User: The target is an exosome protein from Euryarchaeota, possibly a single domain of it, and the binder is a 70-residue minibinder.

Target sequence: MNPFGIAWIQIETFSHATEDIEKVKSLLSKFFSFEVTYNINKTYGHFGNEINIVTVELSRNKEIKDFISNFISIIDKAHVLETLERRLDEDGILFVRMNKERVYNDDFTIDDNGDILISMKFVTYPKSREKVIENGKLLFSN

Starting binder: SEPEELERAVGRLLDAVAESPDPAAHLGAMSELIDRLMELHRRGAASEENRALWYELYYVSREVERAARQ

Predicted structure:
């Protein structure tokens, strides 16, 4: 287990039929200092238009550590800390959203209505919401 | 079921927006359904179809907002 108590990290967004999927992958690559695998799930909208769900999943301790080091350096930690409990669900998954167009312009401002979803699974043994909250506080207090 | 009812509600709203002479009048309803789809995702109840609908509704709402600013 990495020093953060995080079992996995996922970043998800979409590419609409009118968007260039390679540009979408390129904007997601800004979150990583290492090569990642892009999982693309082709789906279709209400009018039959193609919608590709683009996902990166990290489960290796080194990748999680390297991602977190970068993530902490770019995010508004005080904002995450102030809103931590409502971002953590009952399963210990922390959610942060950002805006795809802003990230394309190197703006990593949190946008709770944004189309990029970053999820992190905190775990404790035994399972404890209080300990998960404490671990999240430690992460975003640095 | 709530996920299936939400899918139908989103579909009806998307049809209404597509047919509307004033799509911006639907922005409030779109925002409400976006929030409900996000809540399903947070509870782990979101299907792949629910996620696709969220993204589609999000995209449409942004295009409607952009057009209204012109």
């Amino acid at each position: 287990m990495n020093p953060f108590g995080i079992a996995w990290i996922q970043i998800e967004t979409f590419s609409h039929a009118t968007e260039d999927i390679e540009k979408v992958k390129s904007l997601l690559s800004k979150f990583f200092s290492f090569e990642v695998t892009y999982n693309i799930n082709k789906t279709y909208g209400h009018f039959g238009n193609e919608i590709n769900i683009v996902t990166v999943e990290l489960s290796r301790n080194k990748e999680i550590k390297d991602f977190i080091s970068n993530f902490i350096s770019i995010i508004d930690k005080a904002h995450v800390l102030e809103t931590l409990e409502r971002r953590l669900d009952e399963d210990g998954i922390l959610f942060v959203r950002m805006n795809k167009e802003r990230v394309y312009n190197d703006d990593f401002t949190i946008d709770d209505n944004g189309d990029i979803l970053i999820s992190m699974k905190f775990v404790t043994y035994p399972k404890s919401r209080e300990k998960v909250i404490e671990n999240g506080k430690l992460l975003f207090s640095n | 079921s709530e996920p299936e009812e939400l899918e139908r509600a989103v579909g009806r709203l998307l049809d209404a927006v597509a047919e509307s002479p004033d799509p911006a009048a639907h922005l409030g309803a779109m925002s409400e359904l976006i929030d409900r789809l996000m809540e399903l995702h947070r509870r782990g109840a979101a299907s792949e179809e629910n996620r696709a609908l969220w993204y589609e509704l999000y995209y449409v709402s942004r295009e409607v907002e952009r057009a209204a600013r012109q």

Expert: All structures and binding effects here are computational predictions, with no experimental measurements behind them.

User: What happens with L14P, A52G and E56R together?

Expert: This mutant ranks far worse than the starting design, which remains the incumbent. It cannot be placed reliably on the target. Originally, binder L14 in helix 1 and E56 in helix 3 both touch the target loop around H46, while A52 grazes the neighboring strands. Proline and glycine can destabilize helices, and arginine reverses a charge, but their effects cannot be separated.

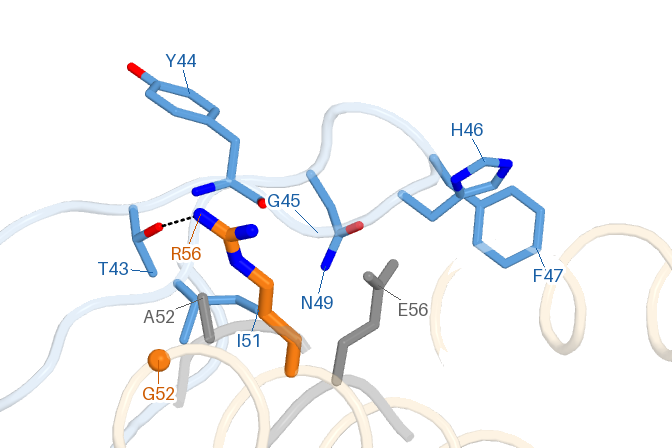
E56R and A52G near target T43, G45, H46 and I51, with old side chains gray, new ones orange and target residues blue. Here and below, any dashes link polar atoms that lie close in one sampled model; the text counts only contacts that most of the models share.

User: What about M38Q, in helix 2?

Expert: It ranks about the same and is not kept. Glutamine lies against target R97 just as methionine does, and binder A52 picks up contact with target T43. This spot seems to tolerate a polar side chain of similar size.

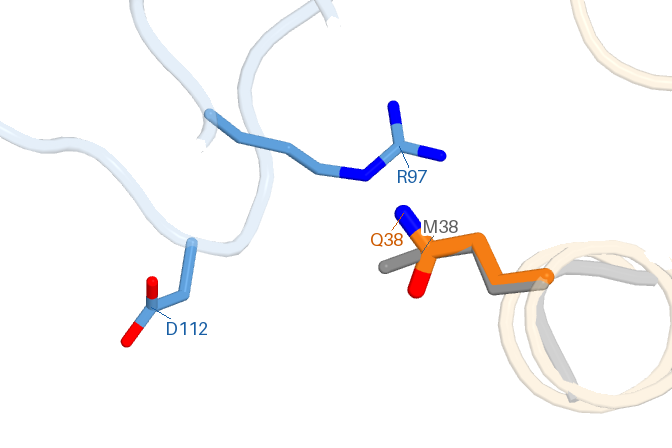
M38Q beside target R97 and D112.

User: And W54M, in helix 3?

Expert: The mutant is a better predicted binder and becomes the incumbent. Tryptophan rests against target R97 and D115, whereas methionine makes no lasting contact. However, binder Y58 gains hydrogen bonds to target R97 and the G114 backbone, and binder L53 reaches target H46. Removing the bulky ring may let its neighbors settle closer.

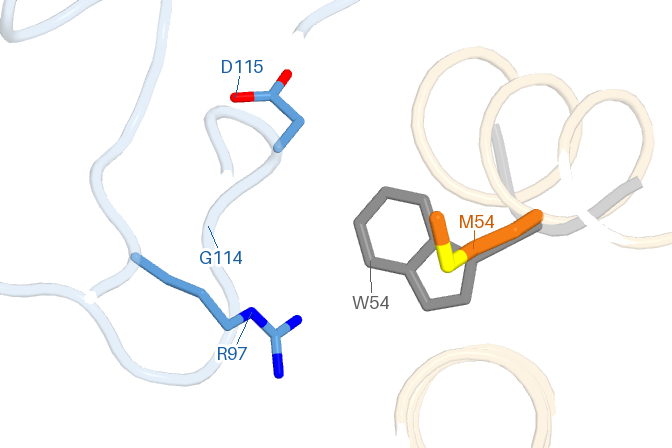
W54M near target R97, G114 and D115.

User: How does Y55S, the next position along, fare?

Expert: Far worse: the incumbent stays. Binder Y55 hydrogen-bonds to target E12 and covers a strand surface formed by E12, T13, F14 and I53. With serine, no dependable binding arrangement emerges. Serine keeps a hydroxyl but lacks the ring and its reach, suggesting that this aromatic side chain anchors the interface.

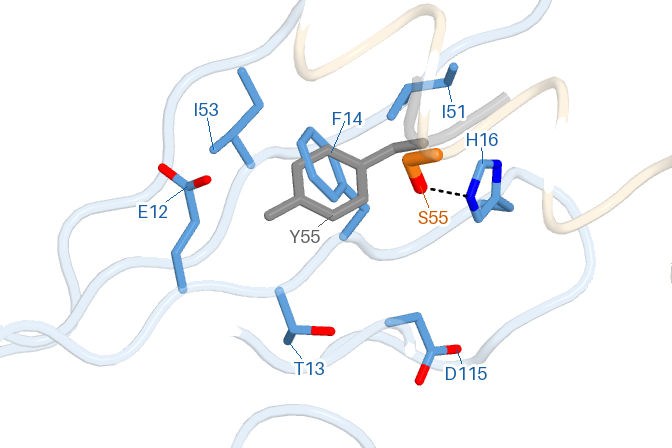
Y55S over target E12, T13, F14 and I53.

User: What does R66A do, near the end of helix 3?

Expert: The ranking hardly moves, so R66 stays. Alanine gives up the salt bridge to target E101 and has no steady partner, while binder R42 comes near the like-charged target R97. The bridge appears dispensable, perhaps because water competes for such peripheral charges.

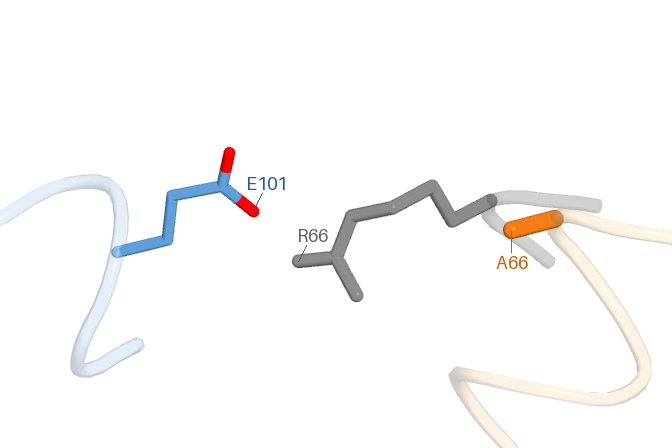
R66A beside target E101.

User: Suppose helix 3 takes A52K and R62Q.

Expert: That mutant is a far poorer predicted binder and is dropped. Its placement on the target is uncertain. In the incumbent, binder A52 skims target T43, Y44, I51 and I53, and binder R62 hydrogen-bonds to the target N113 backbone. Lysine may be too large for its space, though losing the arginine could also matter.

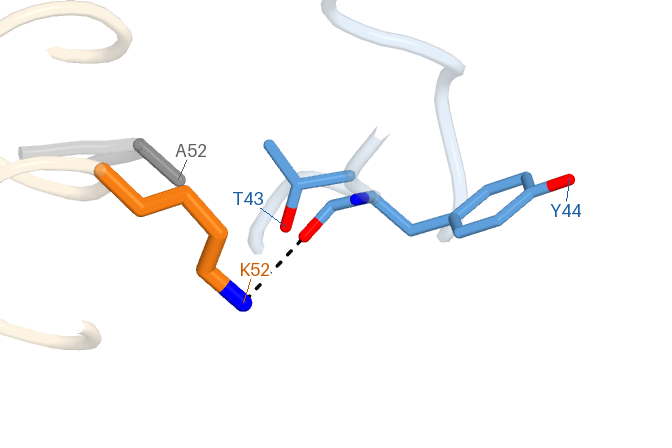
A52K near target T43 and Y44.

User: How about M38I in helix 2 with E48L in helix 3?

Expert: The pair ranks better, and both substitutions enter the incumbent. Binder I38 keeps methionine's contact with target R97 but not L117. Binder L48 trades glutamate's hydrogen bond to target N41 for nonpolar contact along N41, T43 and I53, which plausibly suits that strand surface. Binder R62 also gains a salt bridge to target D115. Neither substitution can be credited alone.

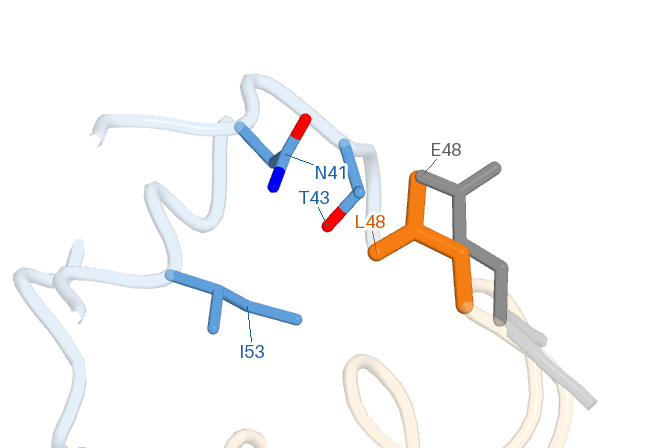
E48L against target N41, T43 and I53.

User: What comes of D35E in helix 2, plus Y58M and Y59F in helix 3?

Expert: Together they give a better predicted binder, the new incumbent. Binder E35 only brushes target N113, to which aspartate hydrogen-bonds. Binder M58 keeps contact with target G114 and D115 but loses tyrosine's backbone hydrogen bonds and its contact with target F14. Binder F59 stays on target F14 and H16, exchanging a hydrogen bond to T18 for contact with E19. Burying fewer polar groups might help, but the contacts do not clearly explain the gain.

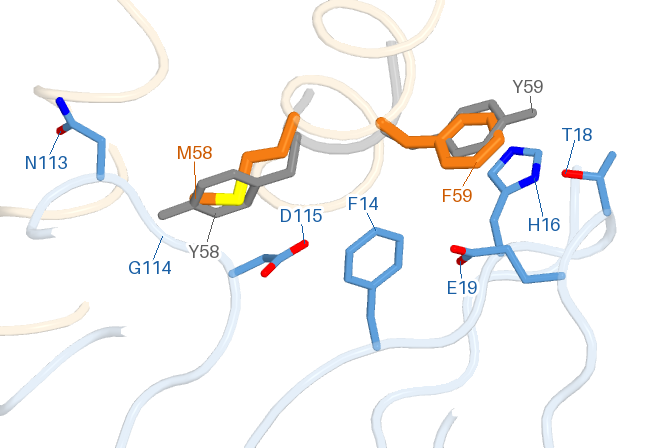
Y58M and Y59F near target F14, H16, T18, E19, G114 and D115.

User: And R42L in helix 2, with A52D and R62L in helix 3?

Expert: This mutant ranks far worse and is set aside. The binder sits differently, with its L42 touching target I93 and F95 but lacking arginine's hydrogen bond to the R86 backbone. Binder L62 touches target D115 without the salt bridge. Binder D52 hydrogen-bonds to target T43, replacing alanine's contact with target I51. Lost arginine interactions or a charge in a tight space could each be responsible.

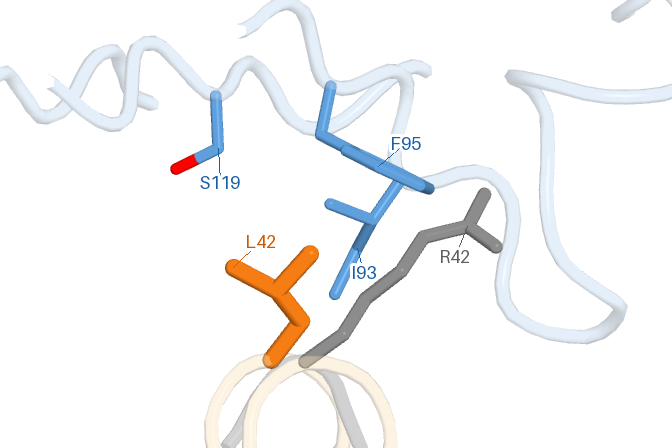
R42L near target I93, F95 and S119, with the old binder laid onto the new pose.

User: What is the effect of R51I, in helix 3?

Expert: It ranks better and is carried forward. Binder R51 forms a salt bridge with target E12, whereas isoleucine leans against target I53. Binder L48 loses its own contact with that residue, and binder H41 loses a hydrogen bond to target R97. A compact hydrophobic side chain apparently serves this patch better than a long, flexible, charged one.

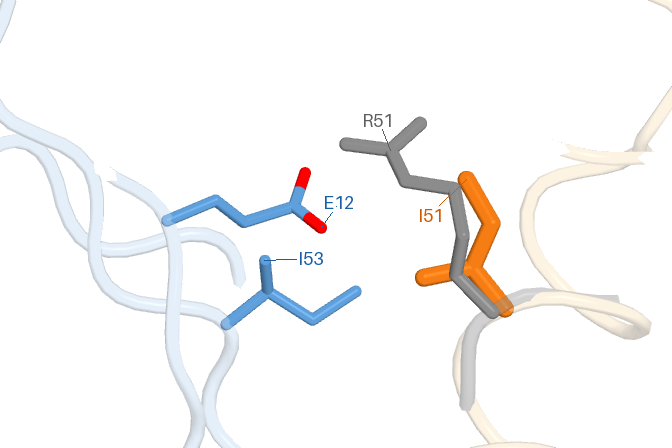
R51I near target E12 and I53.

User: Two residues on, what about L53K?

Expert: The result is a far poorer predicted binder, so leucine stays. Binder L53 rests on target H46. Lysine touches both G45 and H46, but the binder moves, making new contacts with target N113 and R97. Binder G11 and D15 lose their hydrogen bonds to target H46, and binder L14 leaves target F47. The added charge probably disturbs helix 1's hold on this loop.

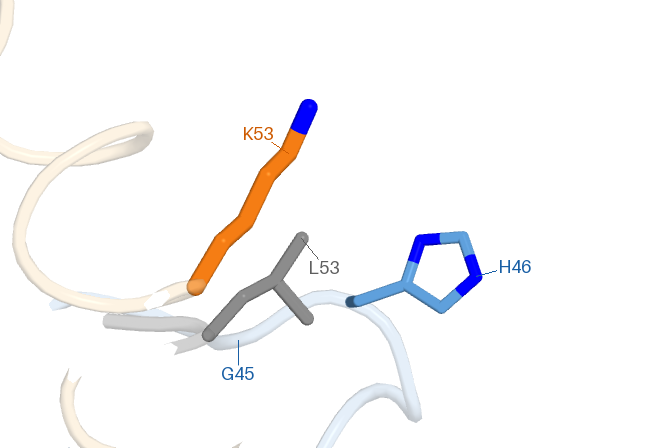
L53K beside target G45 and H46.

User: What if F59Y restores the original tyrosine?

Expert: The two rank about level, and F59 is retained. Either ring lies on target F14 and H16; tyrosine regains the hydrogen bond to T18 and loses the E19 contact. The hydroxyl seems optional, which suggests that the earlier triple mutant owes its gain mainly to D35E, Y58M or both.

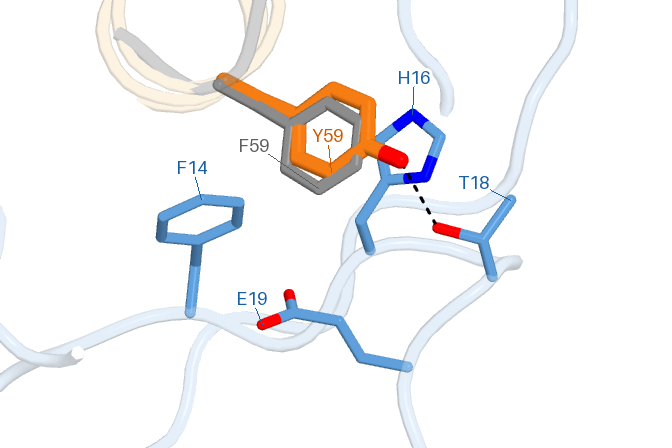
F59Y near target F14, H16, T18 and E19.

User: Does A18E in helix 1 make a difference?

Expert: No appreciable one, and the incumbent stands. Alanine just reaches target F47, while glutamate makes fuller contact. A carboxylate is an indifferent partner for a phenyl ring, which may be why the extra contact brings no benefit.

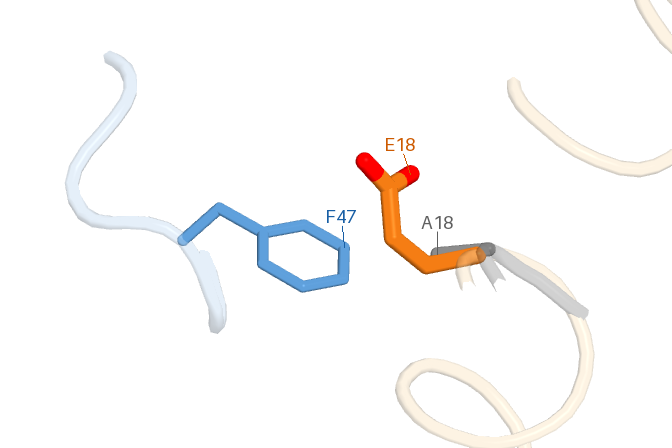
A18E beside target F47.

User: And G11L, in the same helix?

Expert: It ranks much the same and is not adopted. The backbone of binder G11 hydrogen-bonds to target H46, and leucine replaces that bond with side-chain contact. Binder L53 loses touch with target H46, while binder H41 meets target L117. The gains and losses may simply cancel.

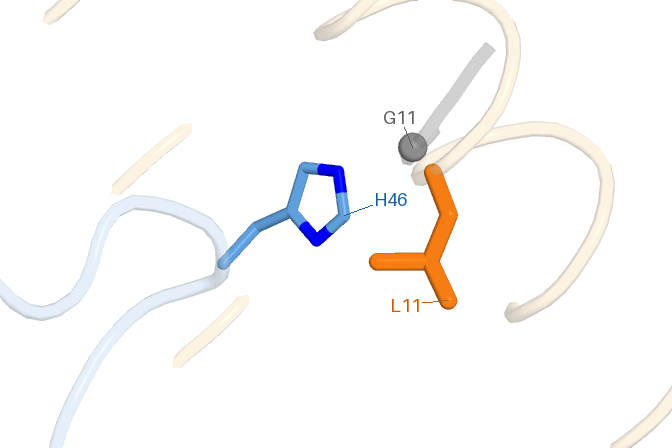
G11L beside target H46.

User: How do R42Q in helix 2 and L48H and Y55F in helix 3 fare together?

Expert: The ranking is essentially unchanged, so none is kept. Binder Q42 still touches target F95, adds L117, and hydrogen-bonds to R97 instead of the R86 and R87 backbones. Binder H48 lets go of target N41 and T43. Binder F55 loses the hydrogen bond to target E12 but still covers E12, T13, F14 and D115. Set beside Y55S, this suggests the ring matters more than the hydroxyl, although the other substitutions could mask a cost.

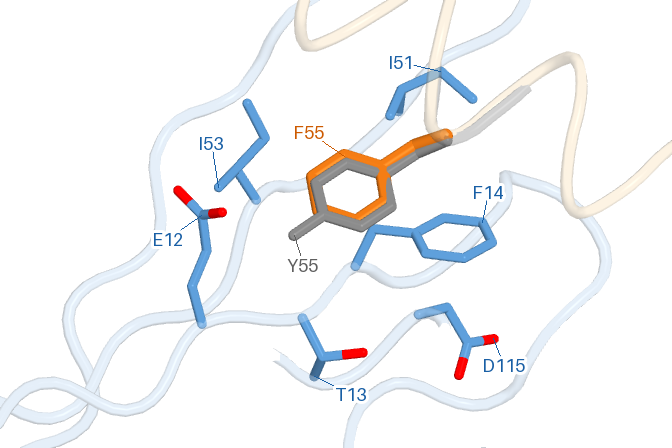
Y55F over target E12, T13, F14, I53 and D115.

User: What about L14F in helix 1, with E56I and F59K in helix 3?

Expert: The mutant is a poorer predicted binder, leaving the incumbent in place. Binder F14 keeps leucine's contacts with target H46 and F47, and binder K59 still reaches target F14 and H16, though without a ring. Binder I56 touches target I51, abandoning glutamate's contact with G45 and H46 and its hydrogen bond to the H46 backbone. Binder G11 and D15 lose their bonds to target H46 too. A looser hold on that loop is a plausible cause, though no substitution is isolated.

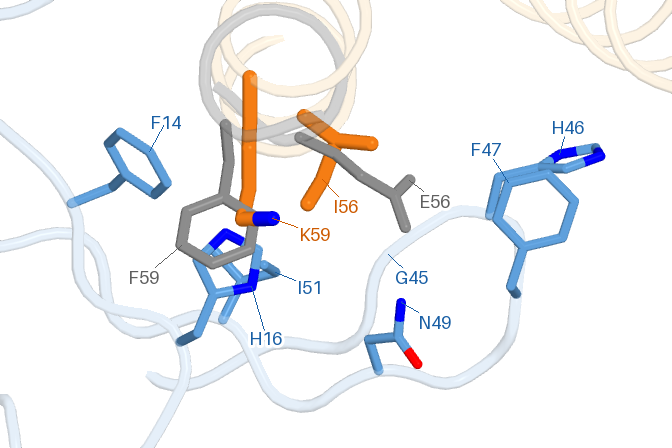
E56I and F59K near target F14, H16, G45, H46 and I51.

User: What does E56Y do?

Expert: It ranks far worse and is discarded. Tyrosine contacts target H16, F47, N49 and I51, but gives up glutamate's place against G45 and H46 and the backbone hydrogen bond. Binder L53 also loses target H46. Since the mutants containing E56R and E56I rank worse as well, glutamate's fit to this loop probably matters more than broad contact.

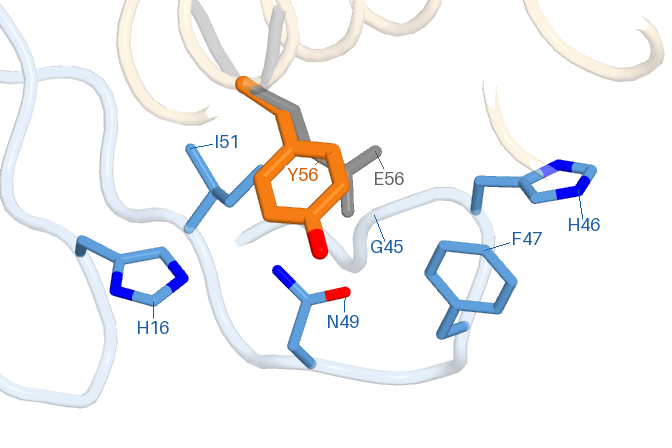
E56Y among target H16, G45, H46, F47, N49 and I51.

User: Which design comes out best overall?

Expert: The incumbent carrying D35E, M38I, E48L, R51I, W54M, Y58M and Y59F. It ranks far better than the start, and its interface is predicted with confidence.

Final binder: SEPEELERAVGRLLDAVAESPDPAAHLGAMSELIERLIELHRRGAASLENIALMYELMFVSREVERAARQ

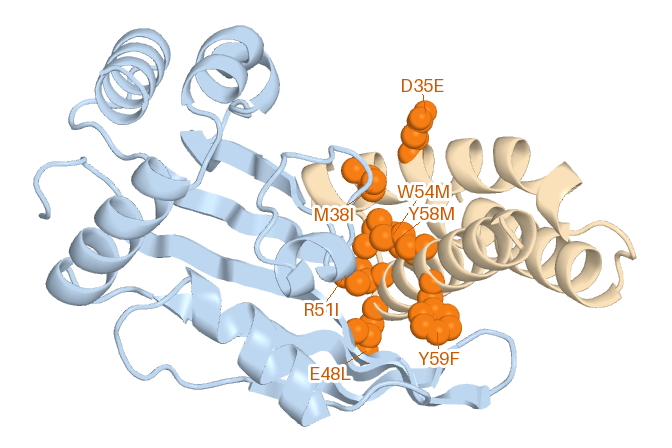
The whole final complex, with the target pale blue, the binder pale orange and side chains that differ from the start as orange spheres.

User: What does this target want from a binder?

Expert: The predictions favor an interface carried by helix 3. They call for an aromatic ring at binder position 55 over target E12, T13 and F14, and glutamate at 56 bonding to the target H46 backbone. Leucine at binder 53 supports that same loop, alongside helix 1's G11, L14 and D15. Isoleucine is preferred over arginine at binder 51, facing target I53, and methionine over tryptophan at 54. Either phenylalanine or tyrosine suits binder 59, against target F14 and H16.

Binder E35, I38, L48 and M58 are favored only as parts of combinations, while positions 11, 18 and 66 each tolerate the alternative tried.

The predictions argue against serine at binder 55, tyrosine at 56 and lysine at 53. Keeping alanine at 52 also looks prudent: every mutant replacing it ranks far worse, although each carries other substitutions. Above all, they disfavor changes that loosen the hold on the target's H46 loop, even when new contacts appear elsewhere.